# A nanobody against a blue-light sensor from Burkholderiales

## The target and its site

The target was an FAD-dependent sensor of blue light from Burkholderiales, possibly a single domain of the full protein. The binder was a nanobody, whose three variable loops are called CDR1, CDR2 and CDR3.

Target sequence: MVALSGIAYVSSAVGEQSEEALEDLLLDARQFNHEVGVTGVLLHDEGNFFQYFEGPVDGVREVYNRILKATRHRGIFELFGGTVVRRHFSDWVMGFARAPHSQILKLSQAQWKSVAATLPQGKQAPAGVALLADHWRAIARMA

Starting nanobody: QVQLVESGGGLVQPGRSLRLSCAASGYTDDEYASAWYRQAPGKQRELVASIKYFDITNYADSVKGRFTISRDNGKNTVYLQMNSLKPEDTAVYYCNVVAGLYWGQGTQVTVSS

Predicted complex (target, then binder):
Amino acid sequence: MVALSGIAYVSSAVGEQSEEALEDLLLDARQFNHEVGVTGVLLHDEGNFFQYFEGPVDGVREVYNRILKATRHRGIFELFGGTVVRRHFSDWVMGFARAPHSQILKLSQAQWKSVAATLPQGKQAPAGVALLADHWRAIARMA
Amino acid sequence: QVQLVESGGGLVQPGRSLRLSCAASGYTDDEYASAWYRQAPGKQRELVASIKYFDITNYADSVKGRFTISRDNGKNTVYLQMNSLKPEDTAVYYCNVVAGLYWGQGTQVTVSS
Repeated sequence: MVALSGIAYVSSAVGEQSEEALEDLLLDARQFNHEVGVTGVLLHDEGNFFQYFEGPVDGVREVYNRILKATRHRGIFELFGGTVVRRHFSDWVMGFARAPHSQILKLSQAQWKSVAATLPQGKQAPAGVALLADHWRAIARMA
Repeated sequence: QVQLVESGGGLVQPGRSLRLSCAASGYTDDEYASAWYRQAPGKQRELVASIKYFDITNYADSVKGRFTISRDNGKNTVYLQMNSLKPEDTAVYYCNVVAGLYWGQGTQVTVSS
């Protein structure tokens, strides 16, 4: 079984955030992510990025190293990094959408980690992956 | 449900070393970002060092080259190796895991002649 990793983070956008600049960023990211088997989604709210990505451990490491060195954002705050059982966005090399600031805030405040093998029923905040997947599914249906 | 046990603080002379440990239970090392913070009397708590997934590290400028954060995945433990200690390093040191969700009780480090 191939081991999978996932990472979620938020960051502050730096520099010009025109549609053209964002399209260039997406083109480069999609090419590299495809080459290393990484899938995921990127959200943007006119000042912040939120991204979740997943894939083989080595591919995720390479993508994360590129993200940490990128100059188009700063203040990278890691919400989640760890092993994942399965892909949640396998159809998306790098899905992109604009999102309201309130949605990125909700994702930033969600619980992204299991702190034990089993979490208590009924007391768990929405899991960050589930919240993101529900949001993305709604966007994909509209498109 | 996560419990943190800090150790390794104490009184030492300038120029000496200490190693702080923060052992976590109910959680695995590979799945968390961790950090060490410190707070001197009358000052705000400040970040000293952090370690992200894939062991990616960051340091405050005041400790770069002297302090090293690391972890042992098999022991669920995060370390802060503090070399070349200075009186200015005197503070209560706190470990933190899971992006600020869990904090240790703090351990005193005192550097004085």

The site combined a helix face running from Val57 to Leu68, strands carrying Ser5, Ile7 and the stretch from Phe77 to Thr83, and a patch around Lys113 and Val115. Numbering is sequential along each chain and follows no antibody scheme.

All structures and outcomes here were predicted by a model, and none was measured. At each step, a script made substitutions in the best nanobody so far, the working design, and the variant was compared with it.

## The end of CDR3 and the tip of CDR2

Step 1 made Y102W in CDR3, where the binder's Tyr102 had no lasting contact with the target. The predicted effect on binding was about nil, and the working design stayed. The pose shifted and Trp102 reached the target's Gln111, but this new contact apparently offered no net benefit.

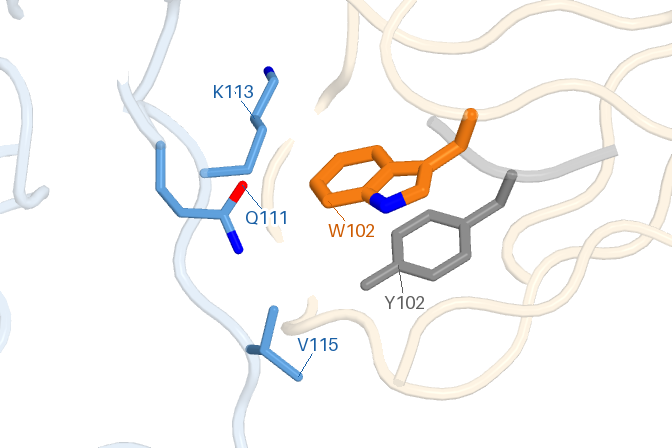
Y102W beside target Gln111, Lys113 and Val115, with the old side chain in gray, the new one in orange and target residues in blue. Each close-up shows one of several predicted models, with close polar atoms joined by dashes; the text follows the consensus of the predictions, so the two can differ.

Step 2 combined A33V and F54L. The binder's Ala33, in CDR1, grazed the target's Glu78, while Phe54, in CDR2, rested against the target's Ile7, Val57, Val60 and Arg61. The variant was predicted to bind less strongly and was dropped. The model could not place it reliably, and this step alone could not apportion the blame.

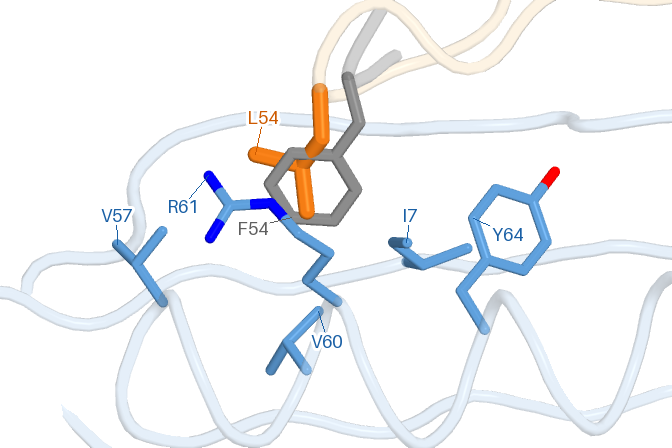
F54L with target Ile7, Val57, Val60, Arg61 and Tyr64.

Step 3 made F54L alone, replacing the ring that lay in that largely hydrophobic pocket. In the prediction it hurt binding, and again no reliable pose emerged. F54L was therefore harmful even without A33V. Leucine is hydrophobic, but its shorter, branched side chain probably could not fill the space as a flat ring did.

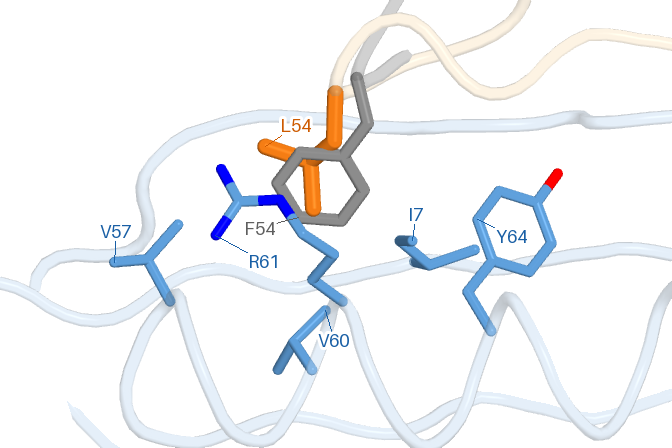
F54L on its own, near target Ile7, Val57, Val60, Arg61 and Tyr64.

Step 4 tried F54W at the same pocket between the target's Ile7 and the helix. Its computed effect was unfavorable, and it was set aside with its pose uncertain. Tryptophan is aromatic but bulkier, so, taken with leucine, it suggested a pocket selective for size and shape.

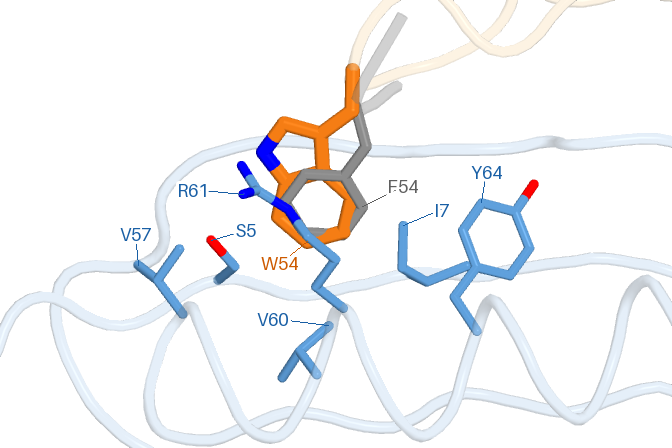
F54W with target Ser5, Ile7, Val57, Val60, Arg61 and Tyr64.

## The flanking loops and the CDR2 aromatics

Step 5 paired G26D in CDR1 with Y102R in CDR3. Neither Gly26 nor Tyr102 touched the target consistently. The variant was expected to bind about as strongly, so the working design stayed. The pose moved, but neither new residue found a steady partner, and both charges probably remained in solvent.

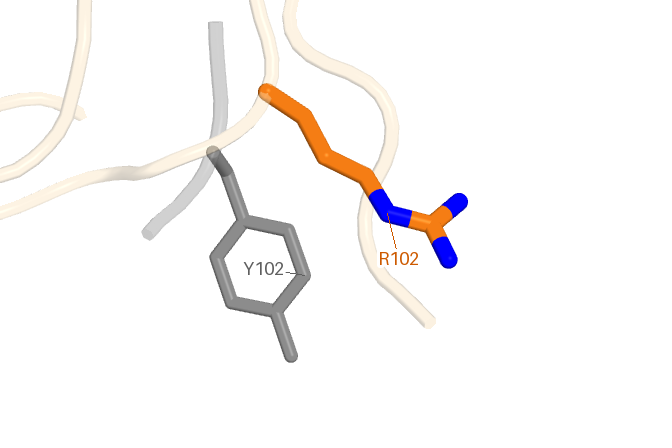
Y102R, with the old binder laid onto the new pose and no target residue close enough to draw.

Step 6 combined F54Y and I56L in CDR2. The binder's Phe54 occupied its pocket, and Ile56 lay against the target's Tyr64 and Leu68. The pair appeared to hurt modelled binding and was discarded. No dependable pose was found. Tyrosine might have pushed a hydroxyl into nonpolar surroundings, or leucine might have fitted the helix differently; the two could not be separated.

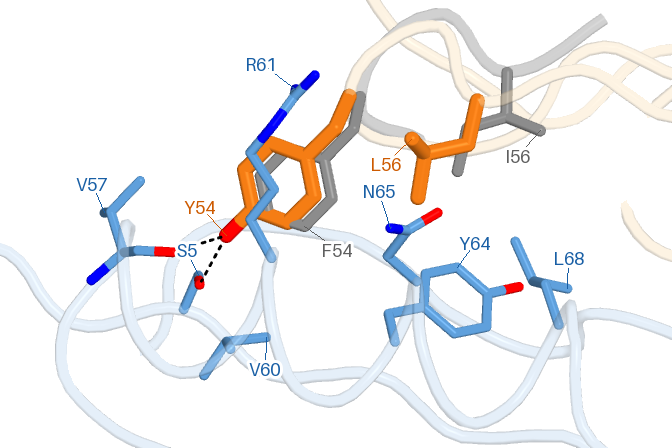
F54Y and I56L with target Ser5, Val57, Val60, Arg61, Tyr64, Asn65 and Leu68.

Step 7 made Y32N and Y53S. The binder's Tyr32, in CDR1, only brushed the target's Gly81 and Lys113. Tyr53, in CDR2, lay against the target's Ser5, Ile7, Gly81 and Gly82, hydrogen-bonded to Ser5, and made a backbone hydrogen bond to Glu78. The predicted effect was unfavorable, and the pair was dropped without a trustworthy pose. Glycines leave a strand's backbone open for a ring to lie on, so losing Tyr53 was a plausible cause, although Y32N may have contributed.

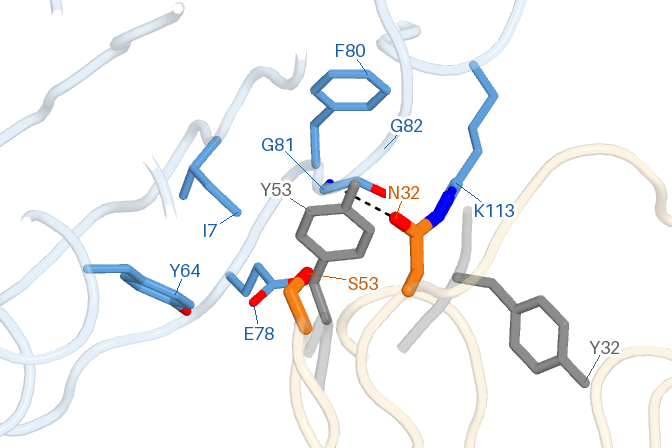
Y53S and Y32N with target Ile7, Tyr64, Glu78, Phe80, Gly81, Gly82 and Lys113.

Step 8 made Y53W alone, replacing the ring that covered those glycines. The variant was predicted to bind less strongly and was not kept. Its placement was uncertain too. As with serine, the likely problem was fit, since tryptophan has a different outline and cannot put a hydroxyl where tyrosine did.

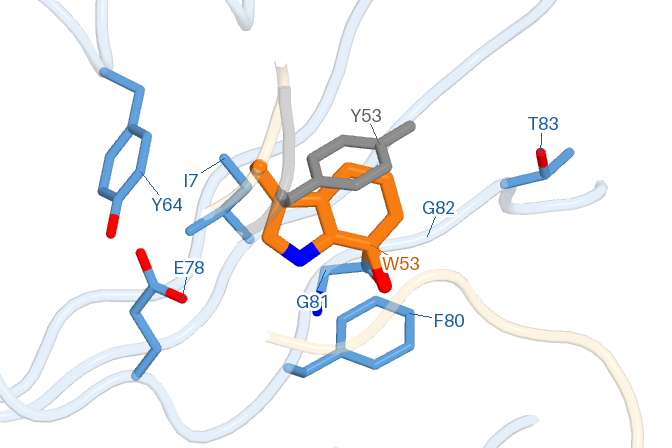
Y53W with target Ile7, Tyr64, Glu78, Phe80, Gly81, Gly82 and Thr83.

Step 9 made F54T, at the ring touching the target's Ile7, Val57, Val60 and Arg61. The model indicated that it hurt binding, leaving the starting nanobody as the working design. No pose was convincing. Small, partly polar threonine presumably left much of the pocket empty.

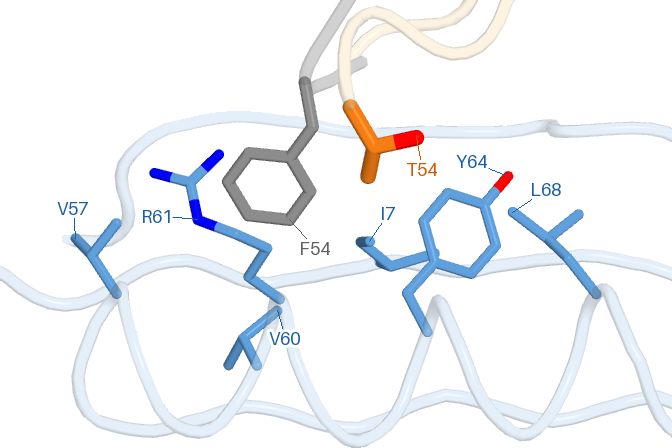
F54T laid onto the earlier design's pose, with target Ile7, Val57, Val60, Arg61, Tyr64 and Leu68.

## The strand around Glu78 and the adjoining helix

Step 10 made K52F in CDR2, where the binder's Lys52 leaned against the target's Glu78. The computed effect on binding was favorable, and this became the working design. Phe52 kept the Glu78 contact and added the target's Ile76. Despite their opposite charges, lysine and glutamate had shown packing but no salt bridge, so a ring probably gave up little while covering more nonpolar surface.

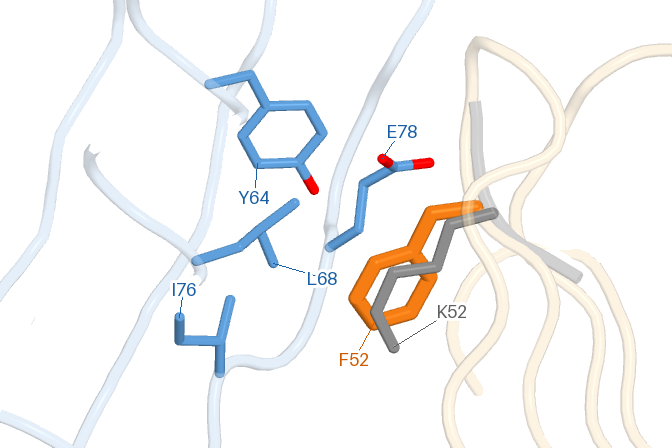
K52F with target Tyr64, Leu68, Ile76 and Glu78.

Step 11 made F54A. In the new working design, the binder's Phe54 touched the target's Val57, Val60 and Arg61. The variant was expected to bind far less strongly and was rejected. It could not be placed with confidence. Alanine removes the whole ring, and the size of the loss suggested that this ring anchored the interface.

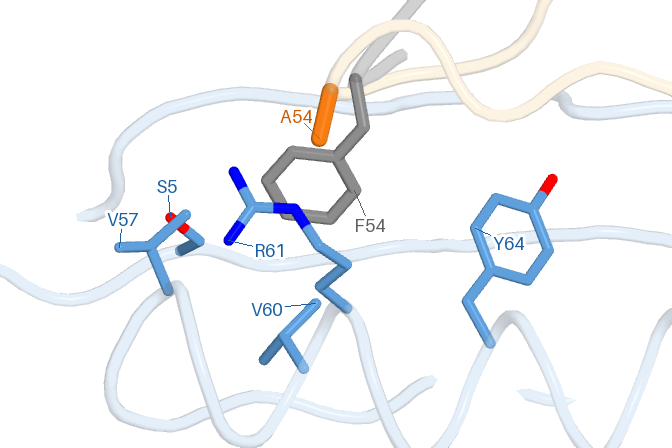
F54A with target Ser5, Val57, Val60, Arg61 and Tyr64.

Step 12 combined V98M and L101N in CDR3, where neither Val98 nor Leu101 had a steady target contact. The pair was predicted to help binding greatly, and it joined K52F in the working design. The pose shifted, with Met98 settling against the target's Phe77 and Glu78, and Asn101 against Phe77. The binder's Phe52 also gained the target's Tyr64, and Ile56 gained Asn65. Meanwhile, Tyr53 lost both its packing and its hydrogen bond with Ser5, and the binder's Ala99 left the target's Leu79.

Methionine's long, flexible side chain suits an aromatic neighbor, and an amide can also lie against a ring. The gain may have come from covering Phe77 or from the broader reseating, and neither substitution could be credited alone. The Ser5 hydrogen bond was evidently dispensable in this pose.

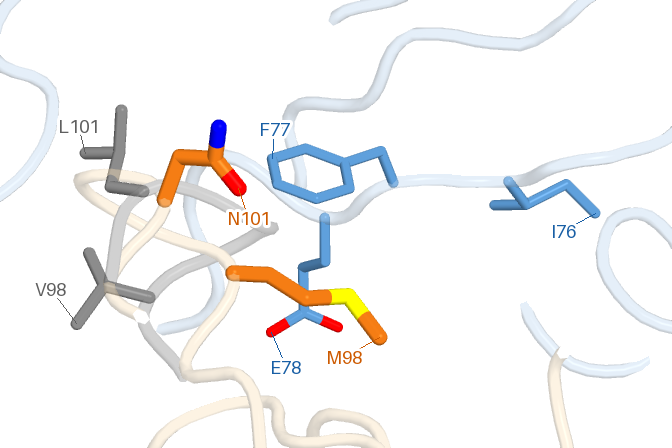
V98M and L101N with target Ile76, Phe77 and Glu78, the old binder laid onto the new pose.

Step 13 made I56K, where the binder's Ile56 now lay against the target's Tyr64, Asn65 and Leu68. Its modelled effect was unfavorable, so isoleucine stayed. Lys56 hydrogen-bonded to Asn65 and still touched Leu68, but lost Tyr64. An exposed hydrogen bond competes with water and probably could not repay the lost packing.

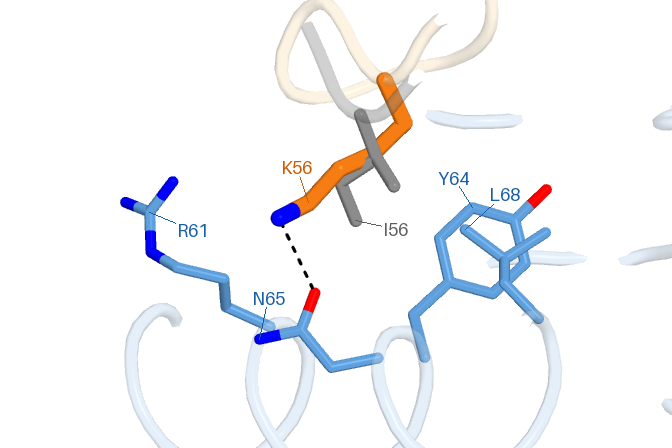
I56K with target Arg61, Tyr64, Asn65 and Leu68.

Step 14 made F54D, replacing the ring against the target's Val57, Val60 and Arg61. The variant was predicted to bind far less strongly and was discarded. No reliable pose formed, despite the positive Arg61 nearby. Aspartate both removes the ring and brings a charge toward valines, and its result again pointed to a need for a closely fitting nonpolar group.

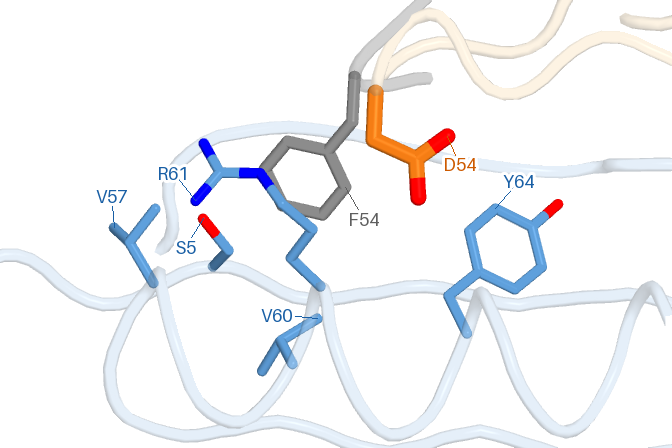
F54D laid onto the earlier design's pose, with target Ser5, Val57, Val60, Arg61 and Tyr64.

Step 15 combined Y27D and A33W in CDR1. The binder's Tyr27 rested on the target's Val115, and Ala33 on Glu78. In the prediction the pair hurt binding badly, and it was not kept. Asp27 had no steady contact, Trp33 still touched Glu78, and the pose shifted, parting the binder's Asn101 from the target's Phe77. Uncovering Val115, crowding the strand, or both could have been responsible.

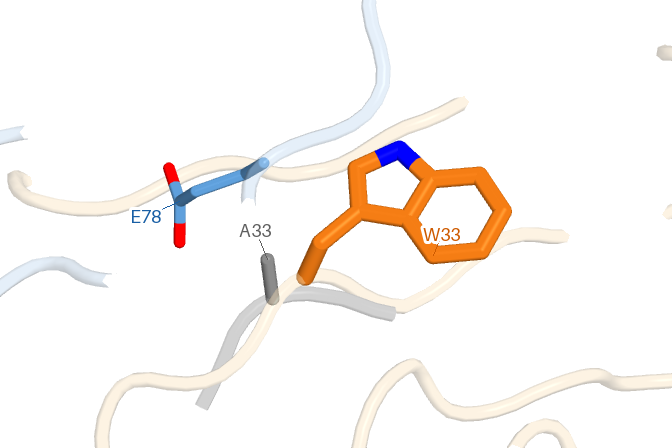
A33W beside target Glu78.

## The whole interface

The best design overall came from step 12. It carried K52F, V98M and L101N, had a confidently modelled interface, and was predicted to bind far better than the start.

Final nanobody: QVQLVESGGGLVQPGRSLRLSCAASGYTDDEYASAWYRQAPGKQRELVASIFYFDITNYADSVKGRFTISRDNGKNTVYLQMNSLKPEDTAVYYCNVMAGNYWGQGTQVTVSS

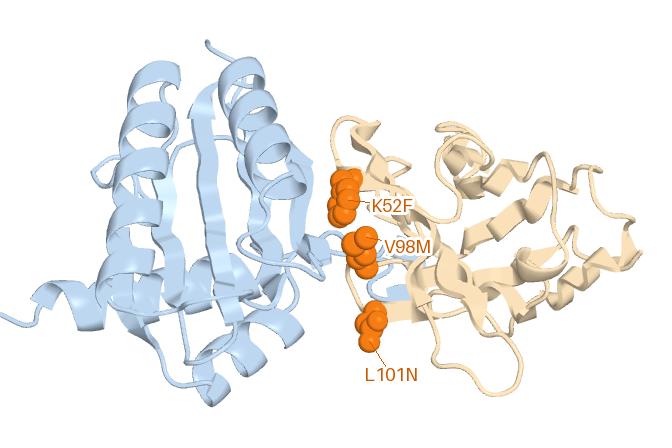
The final complex, with the target in pale blue, the binder in pale orange and side chains that differ from the start as orange spheres.

The predictions favored an interface carried by well-fitted CDR2 side chains. Phenylalanine at binder position 54 suited the target's Val57, Val60 and Arg61 better than any replacement tried. Tyrosine at 53 covered the target's Ile7, Gly81 and Gly82, phenylalanine at 52 spanned Tyr64, Leu68, Ile76 and Glu78, and isoleucine at 56 supplied nonpolar packing along the helix. In CDR3, methionine at 98 and asparagine at 101 were favored as a pair over the target's Phe77.

Tyrosine at 27 and alanine at 33 appeared worth keeping, though neither was changed alone. A salt bridge from the binder's Asp29 to the target's Lys113, and a hydrogen bond from its Asn58 to the backbone of target Leu68, were modelled but never probed. Positions 26 and 102 seemed tolerant.

The predictions argued against resizing the rings at 53 and 54, placing charge at 54 or 56, and trading close packing for a surface hydrogen bond.